Designing a minibinder against an OmpA-like domain

The target is an OmpA-like domain-containing protein from Pseudomonadota.

Target sequence: MLPQKINFSADALFDFDKAALKPAGKAMLDELTRLLQGANYEVILAIGHTDRIGSAAYNQRLSVRRAEAVKKYLTEKGIPPNRVYADGKGKTQPLTKPSDCKSRQSRRLLIACLQPDRRVDIEVTGTK

Starting binder sequence: MIDYKDYTKEELIEKAYKYFDVLLKYFEVFNESDLSDDEKKEDEEATIQFRVAKKYEDELDKQ

Structure prediction before any mutation:
């Protein structure tokens, strides 16, 4: 069964501040492509997201580059290019709330707390 | 670009904290139109510098 929305951790897909897929990230996307072969779908939307650390402009550019890397890999693995779309939302759509992590005293703890925001969301439409 | 190869771990942490404090100032700013030109420059410069320092710190932690 293929869910309509899948959150992939950016930490699993990429090294810090990078948009090149790690081997473990490629393995995760390989499994996704295998599941898609067994499903009727219309469109796949890859949406990059970051945490709140850094400027909005920087994070927007990073999120777009990451989503484009995911799209590129999926199309290399056989997903039709006209059925995959990539976008980035930077830090504008956090899953964490300001109160969840704002009061942390350690830089490392704050970065770890914000991890859920660092993601690429895959939306698969038209599944049955 | 600063060459971080000769920095001690403590120096890298101190440098990252300096830029991280600036990033916290703009933590909840999602729309750059809410910032002045000077604030945008400060935020962007701190973002770049922190990310460089963090990358180097992470590489040292792997060793």
């Amino acid at each position: 069964m293929l869910p309509q929305k899948i959150n992939f951790s950016a930490d699993a897909l990429f090294d810090f501040d990078k948009a090149a897929l790690k081997p473990a990230g490629k393995a995760m996307l390989d499994e996704l492509t295998r599941l898609l072969q067994g499903a009727n779908y219309e469109v796949i939307l890859a949406i990059g997201h970051t945490d709140r650390i850094g400027s909005a402009a920087y994070n927007q550019r990073l999120s777009v580059r990451r989503a484009e890397a995911v799209k590129k890999y999926l199309t290399e693995k056989g997903i039709p290019p006209n059925r995959v779309y990539a976008d980035g939302k930077g830090k504008t759509q956090p899953l964490t709330k300001p109160s969840d992590c704002k009061s942390r005293q350690s830089r490392r703890l704050l970065i770890a707390c914000l991890q859920p925001d660092r993601r690429v969301d895959i939306e698969v439409t038209g599944t049955k | 670009m600063i060459d971080y190869k000769d920095y001690t771990k403590e120096e890298l942490i101190e440098k990252a904290y300096k830029y991280f404090d600036v990033l916290l100032k703009y933590f909840e700013v999602f729309n750059e139109s809410d910032l002045s030109d000077d604030e945008k420059k400060e935020d962007e410069e701190a973002t770049i510098q922190f990310r460089v320092a963090k990358k180097y710190e992470d590489e040292l932690d792997k060793q």

All structures and effects on binding here are computed, not measured, and reflect how a predictive model judges the interface.

1. What happens when the binder's second helix takes K to M at position 54 and D to E at position 61? The modelled interaction gets weaker. M54 keeps the lysine's contacts with target F16 and I111, while the longer E61 turns a glancing contact with target R108 into a salt bridge. These contacts do not explain the loss, and the starting design remains the parent sequence.

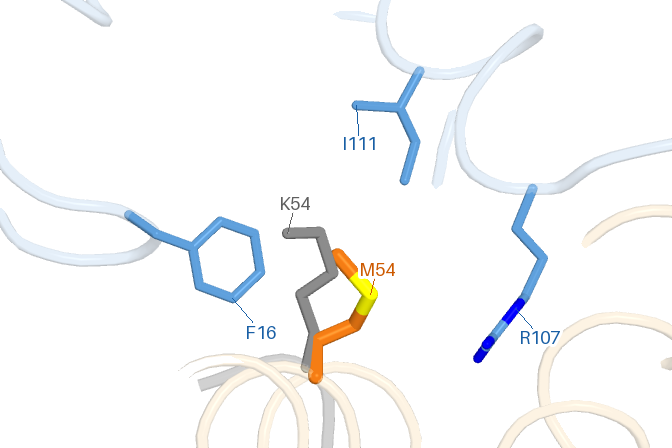
K to M at position 54, with the old side chain gray, the new one orange, and target F16, R107 and I111 blue. In every panel, a dashed line is a polar contact in that particular model; a bond that most other predictions lack is treated as absent in the text.

2. How does the binder fare with I to T at position 13, F to L at position 27 and K to D at position 54? It ranks far lower and cannot be placed reliably on the target. In the parent sequence, loop residue F27 lies against target R52, L110 and L114. Shrinking it, or putting an acid beside the target's nonpolar F16 and I111, could be costly, but this trial isolates no swap.

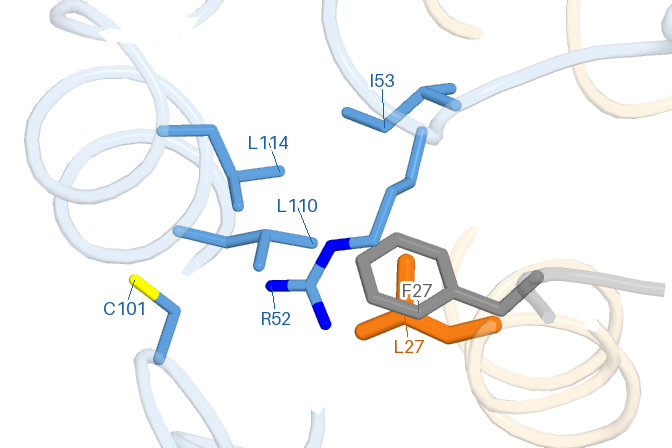
F to L at position 27, near target R52, L110 and L114.

3. What about Y to N at position 17, E to Y at position 28 and K to M at position 54? This design is predicted to bind more tightly and becomes the parent sequence. In the first helix, N17 hydrogen-bonds to target R107, where tyrosine only rested. Loop residue Y28 stays against target P98 but gives up the salt bridge to R52, and M54 meets target F16, R107 and R108. The credit belongs to the combination.

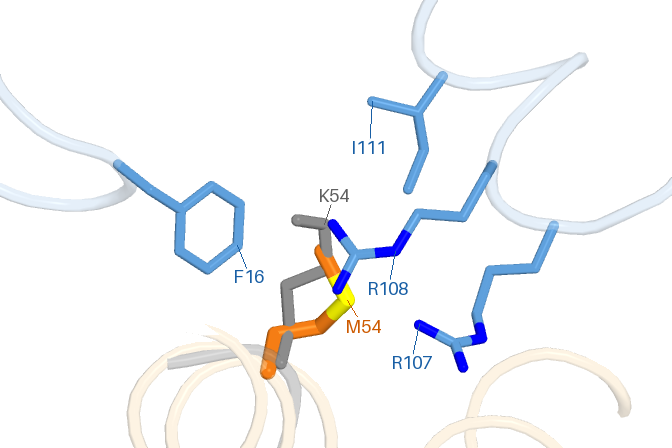
K to M at position 54, with target F16, R107, R108 and I111.

4. Does N to K at position 17 make a difference? The ranking is about the same, so the parent sequence stays. Lysine only grazes target R107, which suggests that the asparagine's hydrogen bond contributes little by itself.

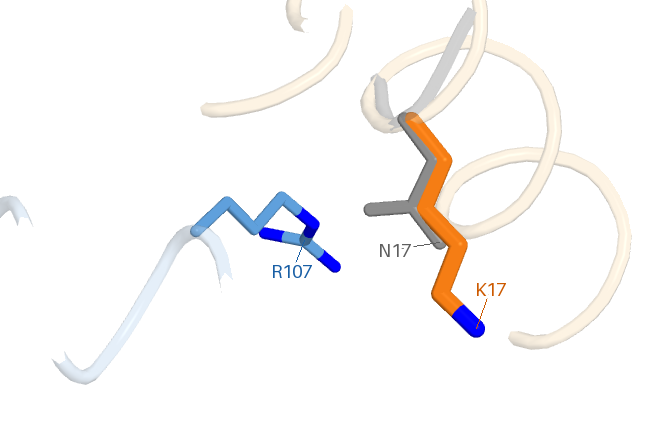
N to K at position 17, beside target R107.

5. What follows from N to A at position 17, F to Y at position 27 and K to L at position 55? Predicted binding is essentially unchanged, and the swaps are not kept. Y27 adds hydrogen bonds to target R52 and the C101 backbone. However, A17 loses the bond to target R107, and L55, in the second helix, loses a salt bridge to target D17. Gains and losses may cancel.

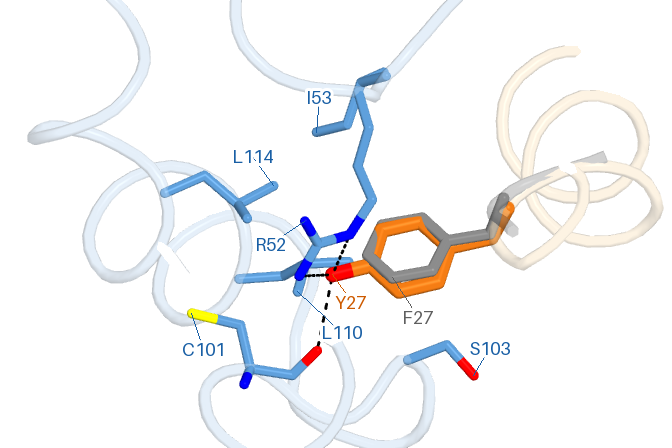
F to Y at position 27, among target R52, C101, S103, L110 and L114.

6. How do I to Y at position 48 and K to F at position 55 affect the design? It is expected to be a weaker binder. Neither new ring on the second helix settles against the target, whereas I48 touches target Y58 and K55 reaches target F16 and D17. Binder E44 also loses its salt bridge to target R61.

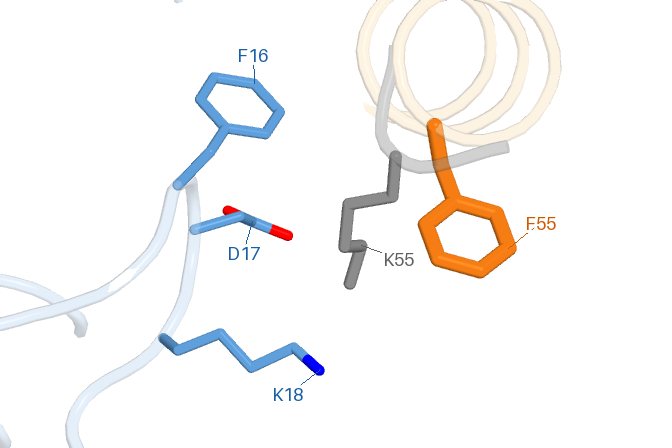
K to F at position 55, with target F16, D17 and K18.

7. What if F to Y at position 27 comes with K to R at position 55? The modelled interaction gets stronger, and both swaps enter the parent sequence. Y27 makes the same hydrogen bonds as in trial 5, while R55 preserves the salt bridge to target D17 and also reaches K18. Binder K62 pairs with target D15 too. Keeping a positive charge at position 55 may let the tyrosine's bonds pay off.

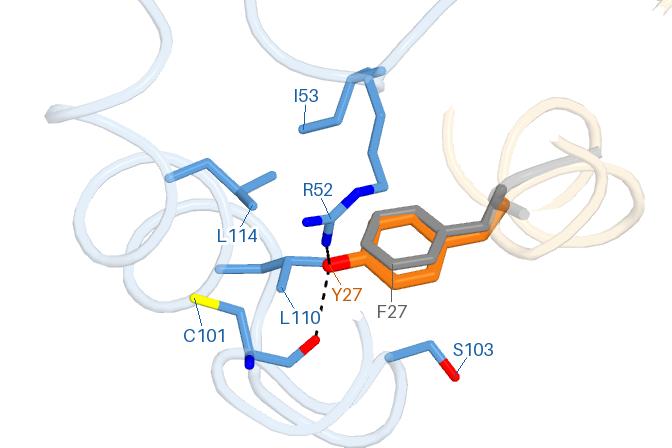
F to Y at position 27, shown with target R52, C101, S103 and L110.

8. Where do I to L at position 13 and F to W at position 30 leave the design? It ranks lower. Position 13, in the first helix, still only brushes target R107. In the loop, W30 adds target P94 to the existing R52 and P98 contacts, but binder Y27 trades its hydrogen bond with R52 for one involving backbone. The bulkier ring may unsettle its neighbours.

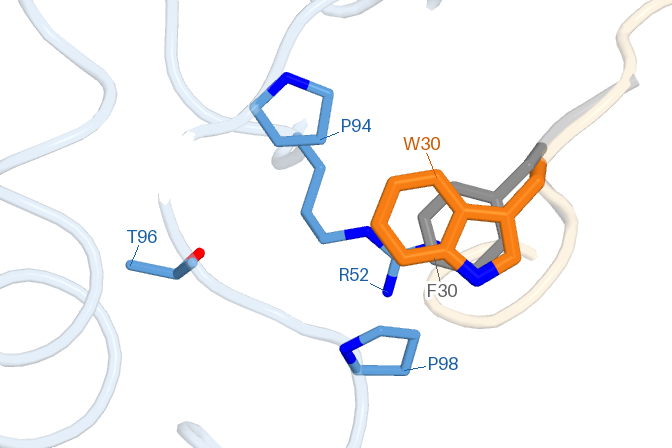
F to W at position 30, near target R52, P94 and P98.

9. What comes of F to S at position 30 and R to Y at position 51? The variant is predicted to bind more weakly. Small S30 loses hold of target R52 and P98. In the second helix, Y51 still lies against target F16, D17 and Y58, but lacks arginine's salt bridge to D17 and hydrogen bond to N59. Either swap could be responsible.

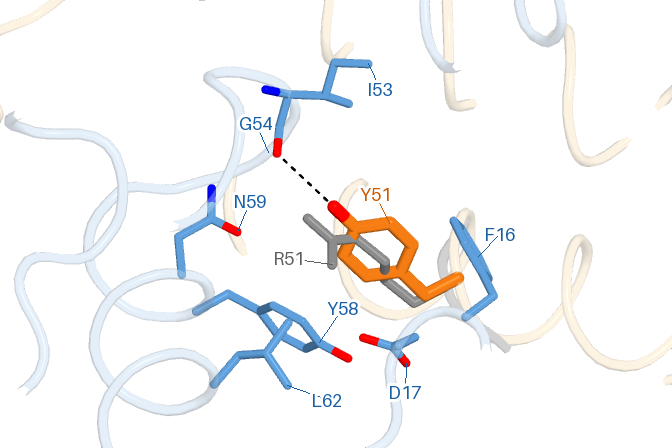
R to Y at position 51, with target F16, D17, I53, Y58 and N59.

10. How about L to M at position 23 with E to R at position 44? A weaker binder is expected. M23, in the first helix, reaches target I53 as well as G54. R44, in the second, forfeits glutamate's hydrogen bond to target S55 and salt bridge to R61. A positive charge near that target arginine plausibly outweighs the added packing.

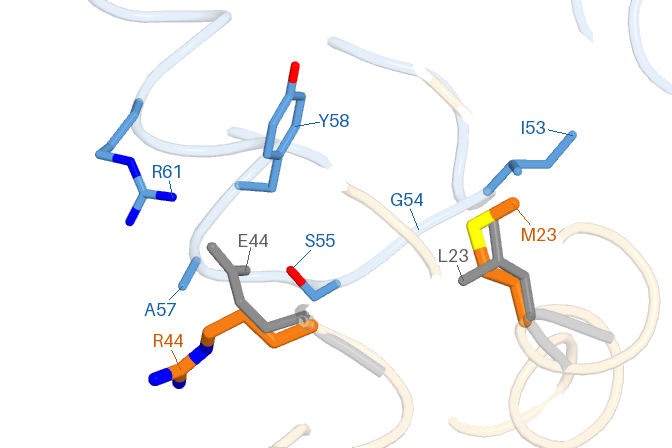
E to R at position 44 and L to M at position 23, with target I53, G54, S55 and R61.

11. What do E to L at position 44 and D to F at position 58 do? The design ranks far lower, with no dependable model of the complex. Both swaps remove second-helix acids that pair with target arginines, E44 with R61 and D58 with R108. Lost charge pairing or the ring's bulk may be to blame.

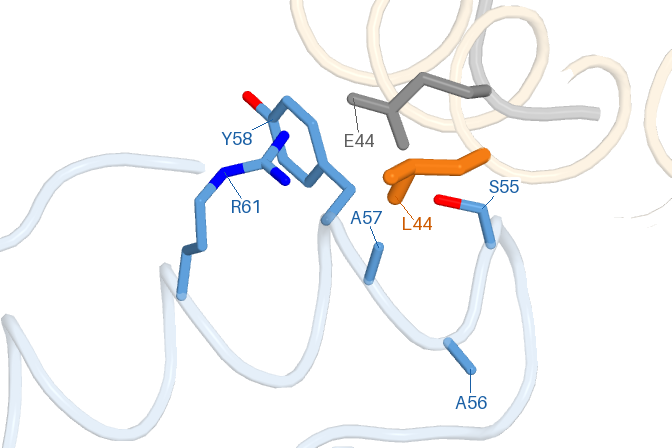
E to L at position 44, laid onto the parent sequence's pose near target S55, Y58 and R61.

12. And D to L at position 58 alone? This is expected to be a stronger binder, and the swap is carried forward. L58 leaves target R108 to rest against F16, while binder D61 takes over the R108 salt bridge. Leucine probably helps by covering the aromatic ring without leaving the arginine unpaired.

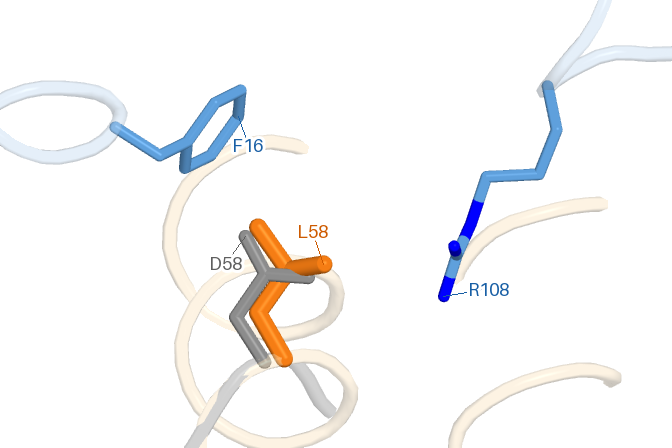
D to L at position 58, with target F16 and R108.

13. How does the second helix respond to T to M at position 47? The modelled interaction gets much weaker. Methionine spreads over target I53, G54, S55 and Y58, but threonine's hydrogen bond to the S55 backbone disappears, as does the bond from binder R51 to the I53 backbone. This target loop seems to need a small polar partner.

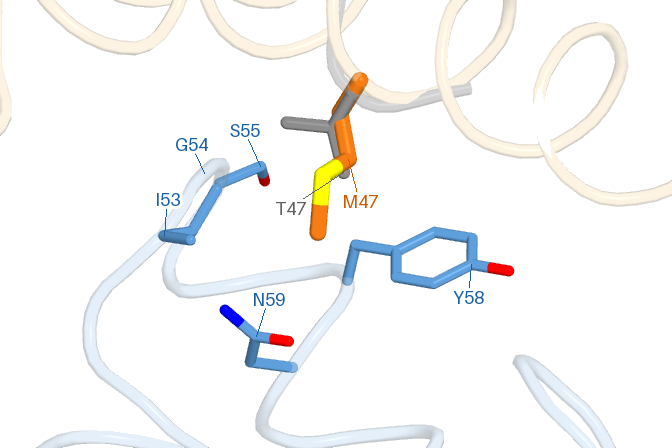
T to M at position 47, among target I53, G54, S55 and Y58.

14. What is the effect of D to L at position 43 and D to E at position 61? Tighter binding is predicted, and both second-helix swaps join the parent sequence. Each keeps its target partner, S55 for L43 and R108 for E61. Nearby, binder E32 gains contact with target S55 and a hydrogen bond to the A56 backbone, so the benefit may be indirect.

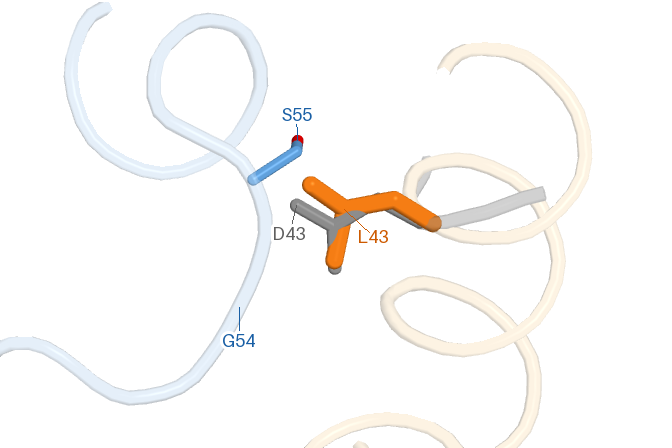
D to L at position 43, beside target G54 and S55.

15. What results from N to E at position 17, R to L at position 51 and M to Y at position 54? The variant ranks far lower, and its placement on the target is uncertain. Leucine cannot reproduce the polar bonds from R51 to target D17, I53 and N59. That is a plausible cause, though tyrosine might also crowd target F16 and I111.

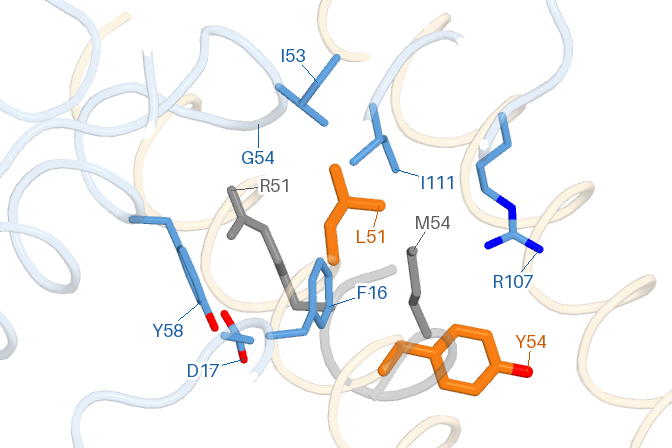
R to L at position 51 and M to Y at position 54, laid onto the parent sequence's pose near target F16, D17, Y58 and I111.

16. How do R to Y at position 55 and E to V at position 57 play out? The design is predicted to bind much more weakly. Y55 still touches target K18 but loses the salt bridge to D17. V57 makes no lasting contact, where glutamate bridges target R107 and R108. Removing these complementary charges from the second helix likely explains the drop.

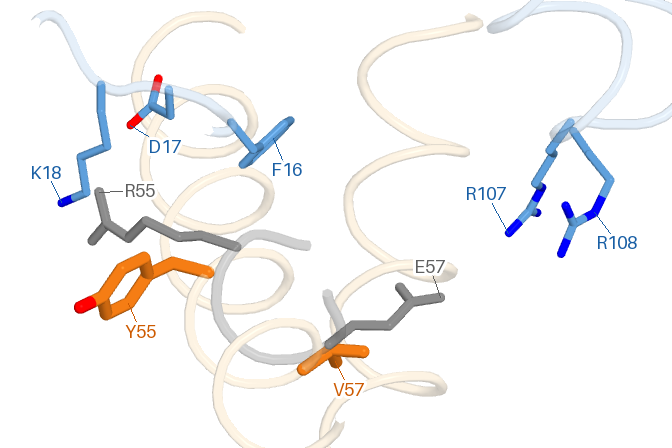
R to Y at position 55 and E to V at position 57, with target D17, K18, R107 and R108.

17. What happens with R to K at position 51 and L to E at position 58? The modelled interaction gets weaker. K51 keeps the charge and still touches target F16, D17 and Y58, yet makes neither arginine's salt bridge nor its hydrogen bonds. E58 sets an acid against target F16, which may also cost something.

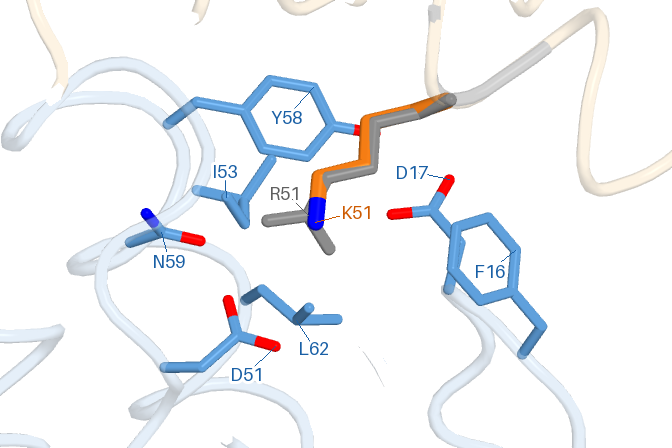
R to K at position 51, with target F16, D17, I53, Y58 and N59.

The best design comes from trial 14 and ranks far above the start. It carries the new residues N17, Y27, Y28, L43, M54, R55, L58 and E61.

Final binder sequence: MIDYKDYTKEELIEKANKYFDVLLKYYYVFNESDLSDDEKKELEEATIQFRVAMRYELELEKQ

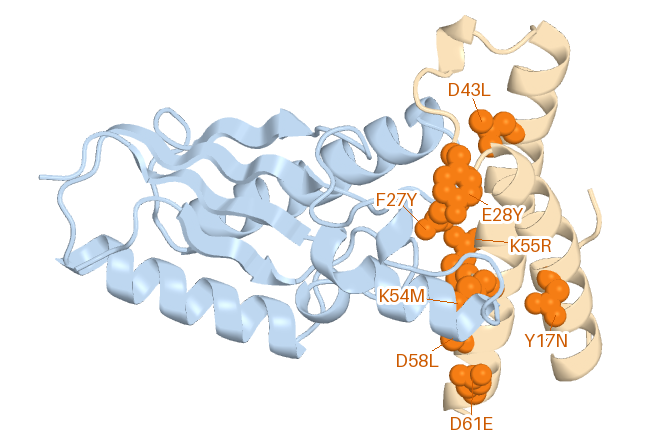
The final complex, with the target pale blue, the binder pale orange and side chains that differ from the start as orange spheres.

The predictions favor a binder whose second helix matches the target's charges: glutamate at 44 for target R61, glutamates at 57 and 61 for the target's R107 and R108 patch, and arginines at 51 and 55 for target D17. Binder T47 and R51 also hydrogen-bond to the target backbone at S55 and I53, respectively.

They also favor nonpolar cover for target F16, I53, L110 and I111, supplied by binder F20, F50, M54 and L58, along with an aromatic residue at 27 against target R52. The clearest evidence, from single swaps, supports leucine at 58 and threonine over methionine at 47, while position 17 looks more tolerant. Less directly, the combined swaps argue against replacing R51, removing the acid at 44 or 57, or putting aromatic rings at 48 or 55.